Tuning a nanobody against the regulator YhcF

A surface that mixes greasy side chains, charges and exposed backbone poses a chemical problem: a binder must cover the nonpolar parts without stripping water from polar groups it cannot pair. This site on YhcF, a GntR-family transcriptional regulator from Staphylococcaceae, offers that mixture across helices and loops. Every structure and outcome here is computed, and no affinity has been measured.

Target, possibly one domain of the protein: MSNLLNEKMPIYEQIRNWLADQIIDETLTEDDKIPSTNEIVTYFKVNHITVSKGVTELVDEGVLYKKRGVGMFVAEGAREKLLASRRQGFVENYLKPMLEEAKKLDLSESDIQKMIDKNGSESE

Starting nanobody: QVQLVESGGGLVQPRGSLRLSCAASGFTFSRNPMSWYRQAPGKEREMVSTIGISPSQTNYSDSVKGRFTISRDNAKNTVYLHMNSLKPEDTAVYYCNALLAKGRPWGQGTQVTVSS

Structure prediction before any mutation:
Amino acid sequence: MSNLLNEKMPIYEQIRNWLADQIIDETLTEDDKIPSTNEIVTYFKVNHITVSKGVTELVDEGVLYKKRGVGMFVAEGAREKLLASRRQGFVENYLKPMLEEAKKLDLSESDIQKMIDKNGSESE
Amino acid sequence: QVQLVESGGGLVQPRGSLRLSCAASGFTFSRNPMSWYRQAPGKEREMVSTIGISPSQTNYSDSVKGRFTISRDNAKNTVYLHMNSLKPEDTAVYYCNALLAKGRPWGQGTQVTVSS
């Protein structure tokens, strides 16, 4: 049982996100080799099938590519694909709920813009 | 560029206490487990403590269990090691680390010396 991952979330999804976040933040870039399945198993102390599932999802999405007998690598355009996917979900999962709550709170577009200006600089 | 900067070390008497800090930048801190390691002269670097993505998921080596406490502050991108009941065998350079897919960068660490 892994002591490093949230047990209330699918483990394979957390492995997937661990790799994806590093591609988005550019600590992993095109043609970088990712750790082997065995290395990931050893670090997170999770079973091989769970790790393989998480990695395979990224291969299926074209984020990683496999060189048979060598390993897995970050694909060309991987960061852009991940960003596009996350942006597609941003409207439904974050923007629409925020606008619905803002309407309940009688916040105008100007009020929301002021909030963005004040809080946006702090997230840097 | 990934940077890990340890601080808070020093000279302390036996049974004393210290708080180490590790400031992290250049990666998504909140989505990465963090660890403290230490290396005594002439010995290999050894794991001291780990903290998972969930702050309640902590682990300790047997030699420090009950005496050291790891914590993290995701808003400040900082991991801490609270060391109590220090012993001469705790003397070492302490390093923080994140598991990153591409390498494991190490900073200069922070020296902890417990007088005998």

Numbering runs sequentially along each chain, not by an antibody scheme. Edits are always in the binder, mainly written in terms of its binding loops CDR1, CDR2 and CDR3, and each mutant is made from the best design so far.

1. With F27I, predicted association with the target deteriorates. Phe27 in CDR1 only grazes the target's Asp25 and Thr27, yet the mutant has no reliable placement. The ring may support the loop's shape in a way isoleucine cannot.

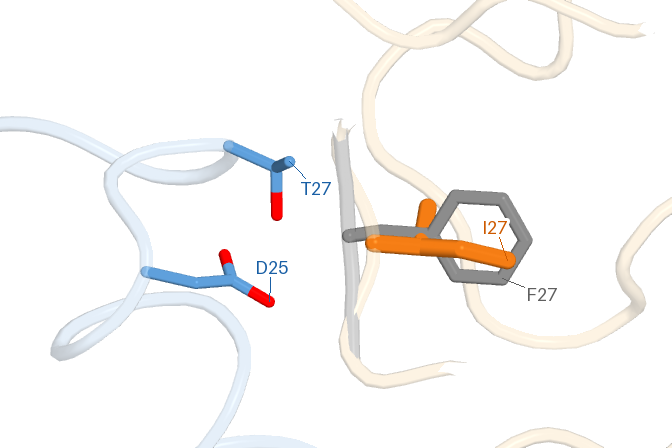
F27I on the earlier pose near target Asp25 and Thr27, with the old side chain gray, the new one orange and target residues blue. Only one of the repeated predictions is pictured each time, with dashes for its possible hydrogen bonds; the text follows the consensus of the predictions, so the two can differ.

2. S54M+Q57N is a predicted improvement and becomes the best design so far. In CDR2, Ser54 has no lasting contact, whereas the longer Met54 rests against target Asn6. Gln57 hydrogen-bonds to the backbone of target Leu5 and Asn6; Asn57 bonds to that of Asn3 and Leu5, still leaning on Asn3 but no longer on Leu5. Binder Ile53 gains packing with Leu5, while binder Arg31 loses packing with target Asp21. CDR2 may fit this stretch better, but neither edit can be credited alone.

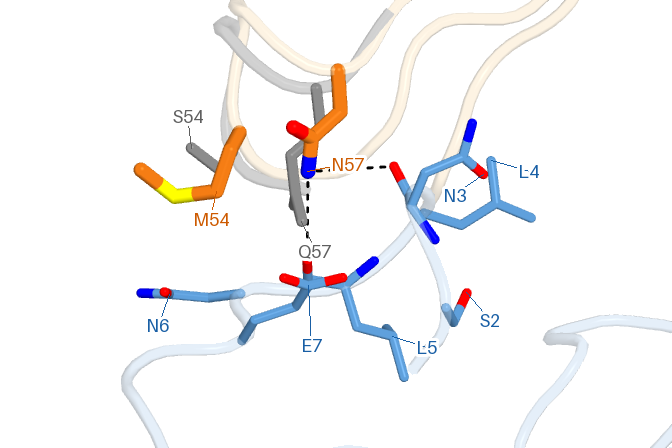
S54M+Q57N beside target residues Ser2 through Glu7.

3. G52F gives a much worse predicted binder. Gly52 in CDR2 lightly touches target Leu4, and with phenylalanine no dependable complex emerges. The ring probably crowds the neighboring backbone pairing between binder Ile53 and Leu4.

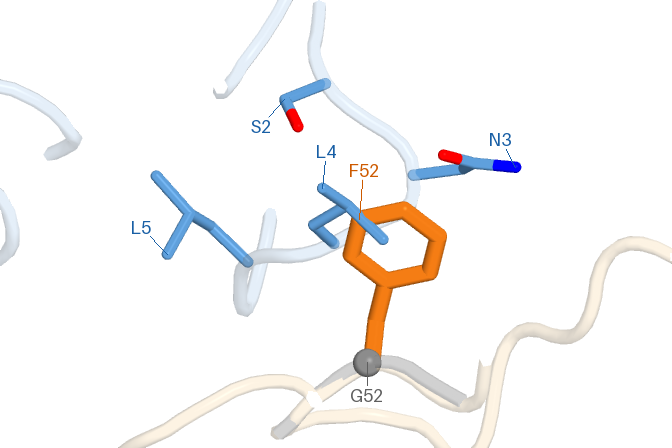
G52F on the earlier pose, with target Ser2 through Leu5.

4. With P33I, modelled association deteriorates. Pro33 in CDR1 sits against target Leu4 and Phe44, and isoleucine does too, so the contacts do not explain the loss.

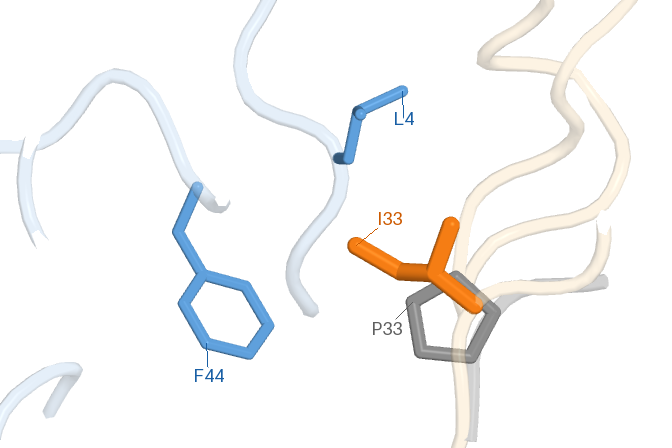
P33I with target Leu4 and Phe44.

5. N59I brings no real predicted change from the best design so far and is dropped. Asn59 in CDR2 has no stable partner, while isoleucine lies against target Lys45. An extra contact need not bring a gain.

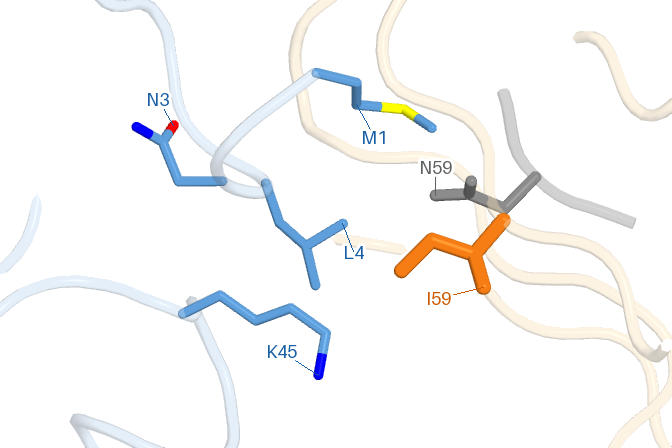
N59I with target Met1, Asn3, Leu4 and Lys45.

6. K102Y gives a far worse predicted binder. Lys102 in CDR3 lies along target Leu28 and Asp32 and forms a salt bridge with the latter. Tyrosine cannot supply that positive charge, a likely reason the mutant finds no convincing position.

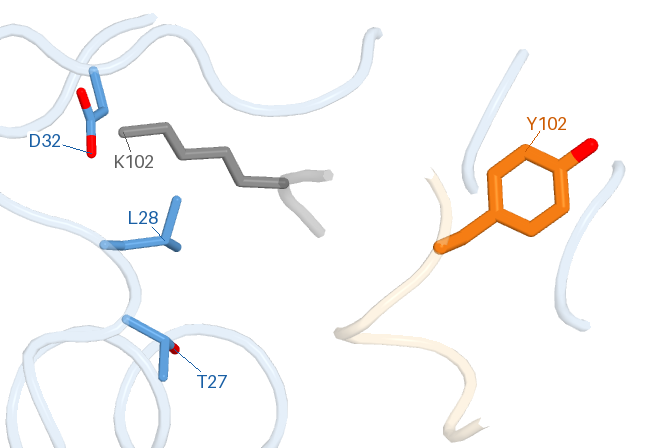
K102Y on the earlier pose, with target Thr27, Leu28 and Asp32.

7. With R31Y, predicted association deteriorates sharply. Arg31 in CDR1 forms a salt bridge with target Asp21, though it also lies near the like-charged target Arg86. Tyrosine removes both attraction and repulsion, and the docking becomes uncertain, suggesting that the attraction matters more.

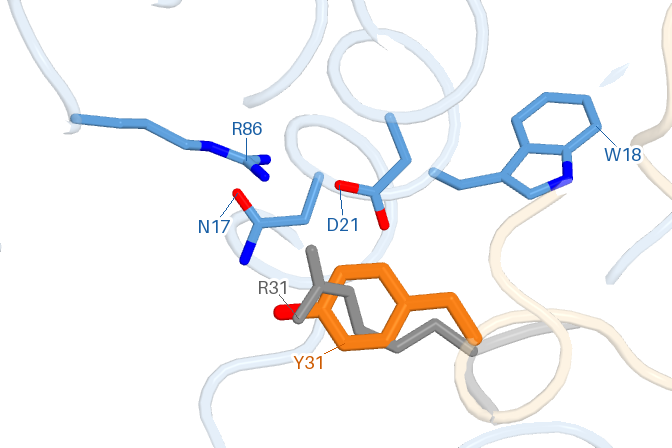
R31Y on the earlier pose, with target Asn17, Trp18, Asp21 and Arg86.

8. A101V is a large predicted regression. Ala101 in CDR3 nestles among target Trp18, Leu28 and Pro35, while its backbone hydrogen-bonds to target Gln22. Valine yields no trustworthy complex. These surroundings are nonpolar, but apparently too tight for a branched side chain.

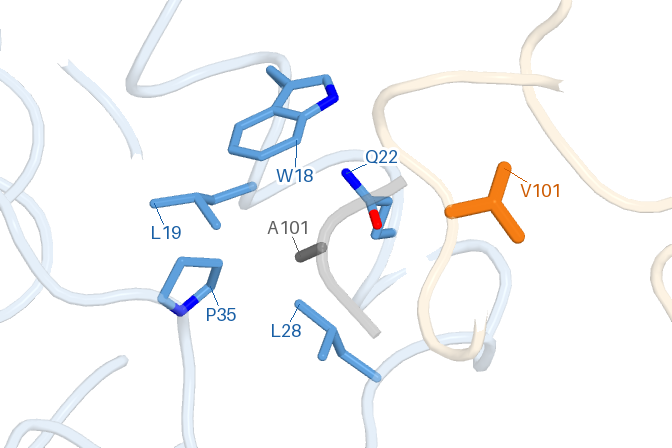
A101V on the earlier pose, with target Trp18, Leu19, Gln22, Leu28 and Pro35.

9. G26A leaves predicted binding about the same and is not kept. Both residues at this CDR1 position merely brush target Asp25 and Thr27, so the added methyl seems to have little to do.

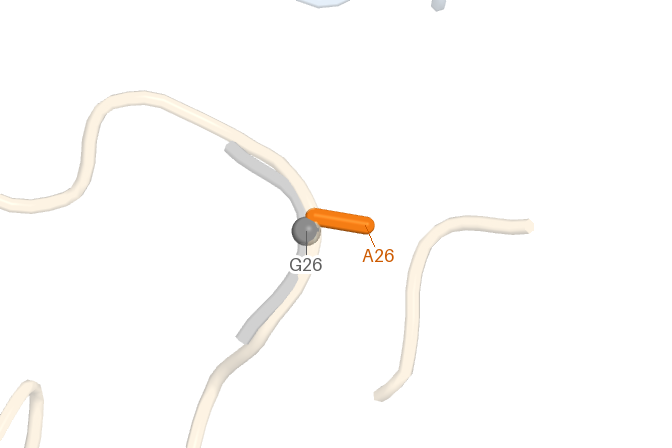
G26A, with no target residue close enough to be drawn.

10. With P33V, modelled association holds, and proline stays. Valine keeps the contact with target Leu4 but loses Phe44. Since isoleucine keeps both and fares worse, compact size may matter more here than touching Phe44.

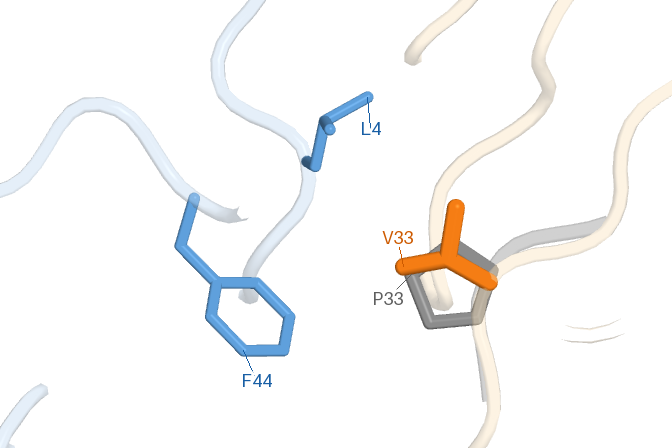
P33V with target Leu4 and Phe44.

11. N57S is a predicted improvement and is carried forward. Asn57 in CDR2 hydrogen-bonds to the backbone of target Asn3 and Leu5, whereas serine only skims Asn3. Lost bonds do not explain a gain; perhaps the smaller residue lets the loop settle more easily.

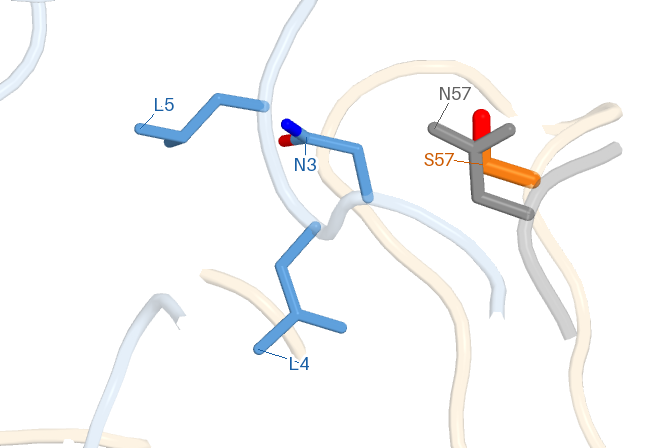
N57S with target Asn3, Leu4 and Leu5.

12. P33L+S57R gives a much worse predicted binder. Leucine replaces the proline against target Leu4 and Phe44, arginine replaces the serine near target Asn3, and no reliable arrangement results. Both add bulk where smaller residues have done better, but the blame cannot be divided.

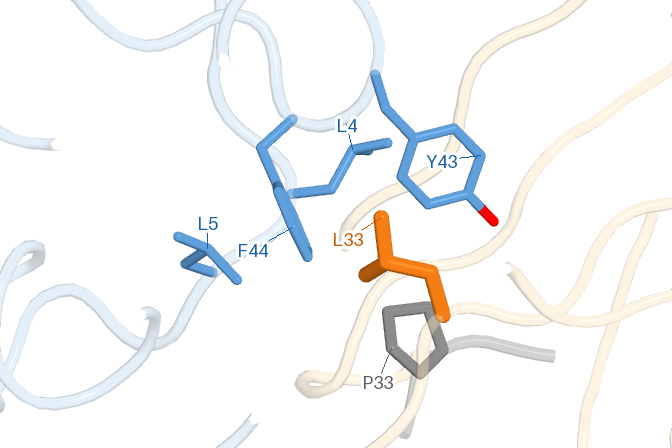
The P33L edit with target Leu4, Leu5, Tyr43 and Phe44.

13. With L100E, predicted association deteriorates greatly. Leu100 in CDR3 rests against target Gln22, and the glutamate mutant cannot be placed with confidence. It may suffer from lost nonpolar packing, or from bringing a negative charge to an already acidic region.

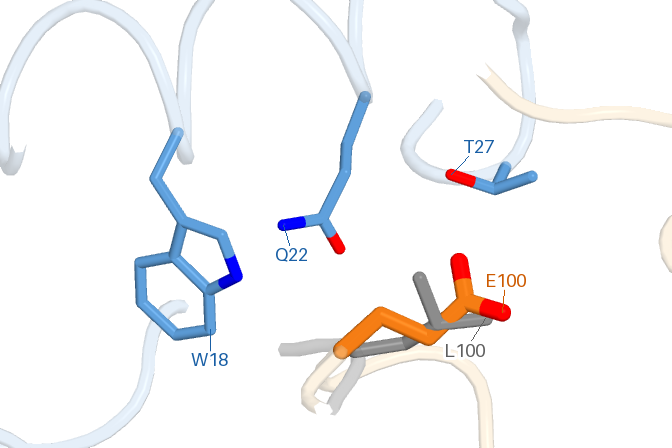
L100E on the earlier pose, with target Trp18, Gln22 and Thr27.

14. N32T is a predicted improvement and joins the best design so far. Asn32 in CDR1, hydrogen-bonded to target Trp18 in the starting design, by now only grazes it, and threonine has no lasting target contact. The contacts leave the gain unexplained, though threonine might steady the loop.

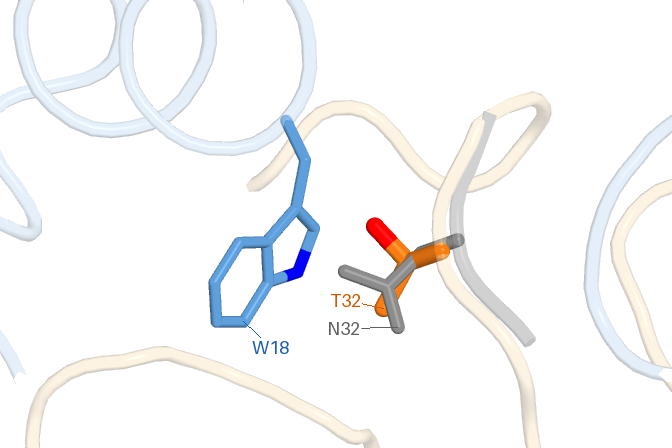
N32T with target Trp18.

15. L100G gives a far worse predicted binder. Glycine removes the side chain that covers target Gln22, and the placement again becomes uncertain. Since no charge is added this time, the two edits at this position suggest that leucine itself matters, for packing or for shaping CDR3.

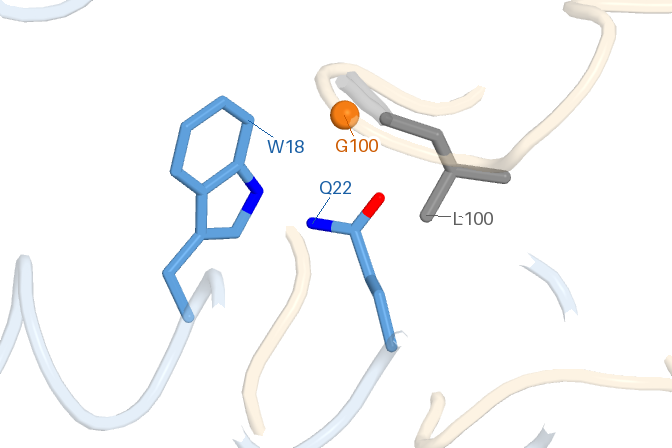
L100G on the earlier pose, with target Trp18 and Gln22.

16. With I51V, modelled association holds, and the edit is not kept. Ile51 in CDR2 has only a faint contact with target Leu4, and valine has no steady one, so little seems to be at stake.

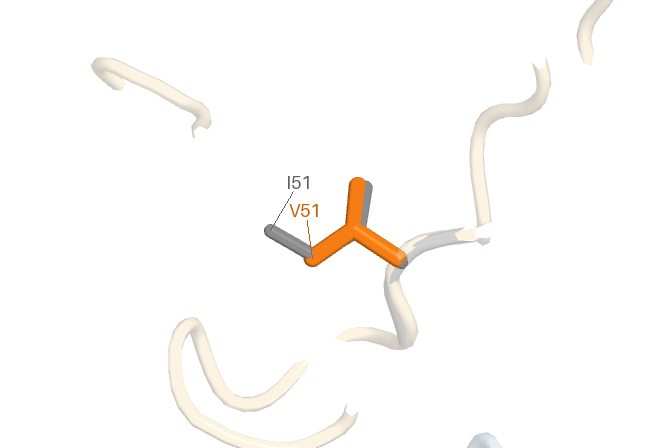
I51V, with no target residue near enough to be shown.

17. T28I+S57R is a large predicted regression. Thr28 in CDR1 lies against target Asp21 and hydrogen-bonds to target Asp25 through both backbone and side chain; isoleucine, lacking a hydroxyl, just brushes Asp25. Ser57 skims target Asn3 and Leu5, whereas Arg57 bonds to the backbone of target Lys45, and the binder sits differently. Losing the Asp25 bonds plausibly hurts, but both mutants carrying Arg57 fare badly, so the cause is unresolved.

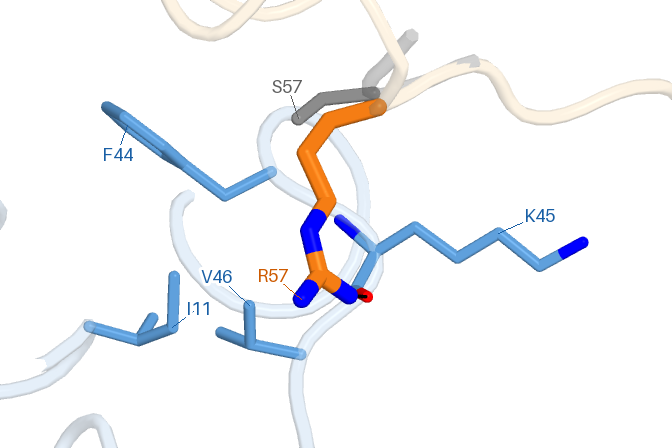
The S57R edit with the old binder laid onto the new pose, near target Ile11, Phe44, Lys45 and Val46.

18. L99N gives a much worse predicted binder. Leu99 in CDR3 presses against target Tyr43 and Phe44, and its backbone hydrogen-bonds to target Trp18. Asparagine, similar in size but polar, produces no dependable complex, probably because an amide is a poor cover for this aromatic patch.

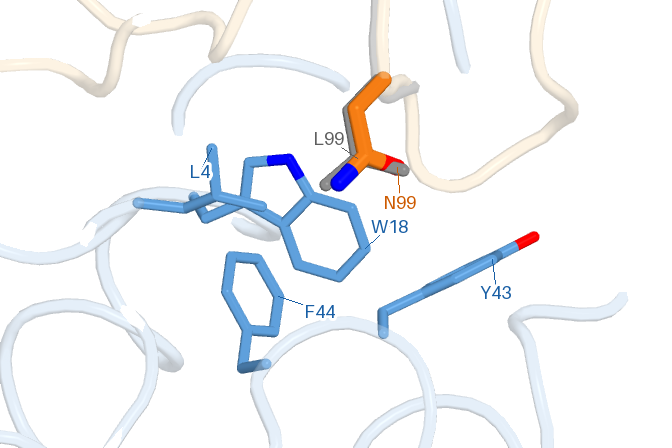
L99N on the earlier pose, with target Leu4, Trp18, Tyr43 and Phe44.

The best design overall is mutant 14, which carries N32T+S54M+Q57S relative to the start. It is predicted to bind far better than the starting nanobody, with a confidently modelled interface.

Final nanobody: QVQLVESGGGLVQPRGSLRLSCAASGFTFSRTPMSWYRQAPGKEREMVSTIGIMPSSTNYSDSVKGRFTISRDNAKNTVYLHMNSLKPEDTAVYYCNALLAKGRPWGQGTQVTVSS

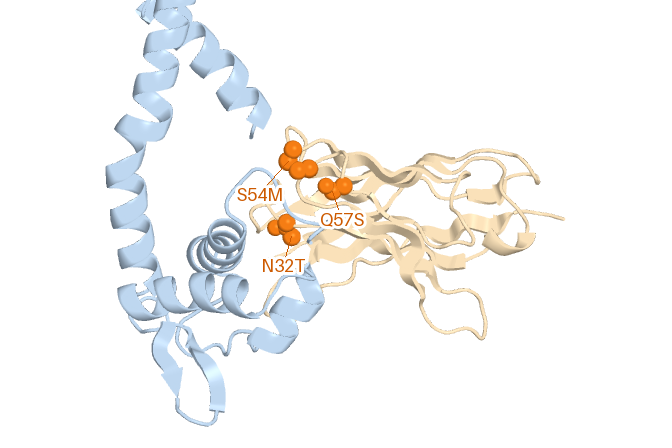
The final complex, with the target pale blue, the binder pale orange and side chains that differ from the start as orange spheres.

Against this target, the predictions favor a closely fitted nonpolar center flanked by positive charges. In CDR3, that means leucine at binder position 99 against target Tyr43 and Phe44, leucine at 100 over Gln22, and a small alanine at 101 among Trp18, Leu28 and Pro35. Binder Arg31 and Lys102 pair with target Asp21 and Asp32, and binder Thr28 offers a hydroxyl to target Asp25, though its share is not isolated.

Along the target's N-terminal stretch, the favored design pairs the backbone of binder Ile53 with Leu4 and lays Met54 against Asn6, with glycine at 52, serine at 57 and a compact proline or valine at 33. Threonine at 32 and phenylalanine at 27 are preferred despite little direct contact, while positions 26, 51 and 59 tolerate the edits tried without gain. The predictions argue against added bulk at 33, 52 and 101, trading either salt bridge for tyrosine, and replacing the CDR3 leucines with polar residues or, at 100, glycine; arginine at 57 remains suspect.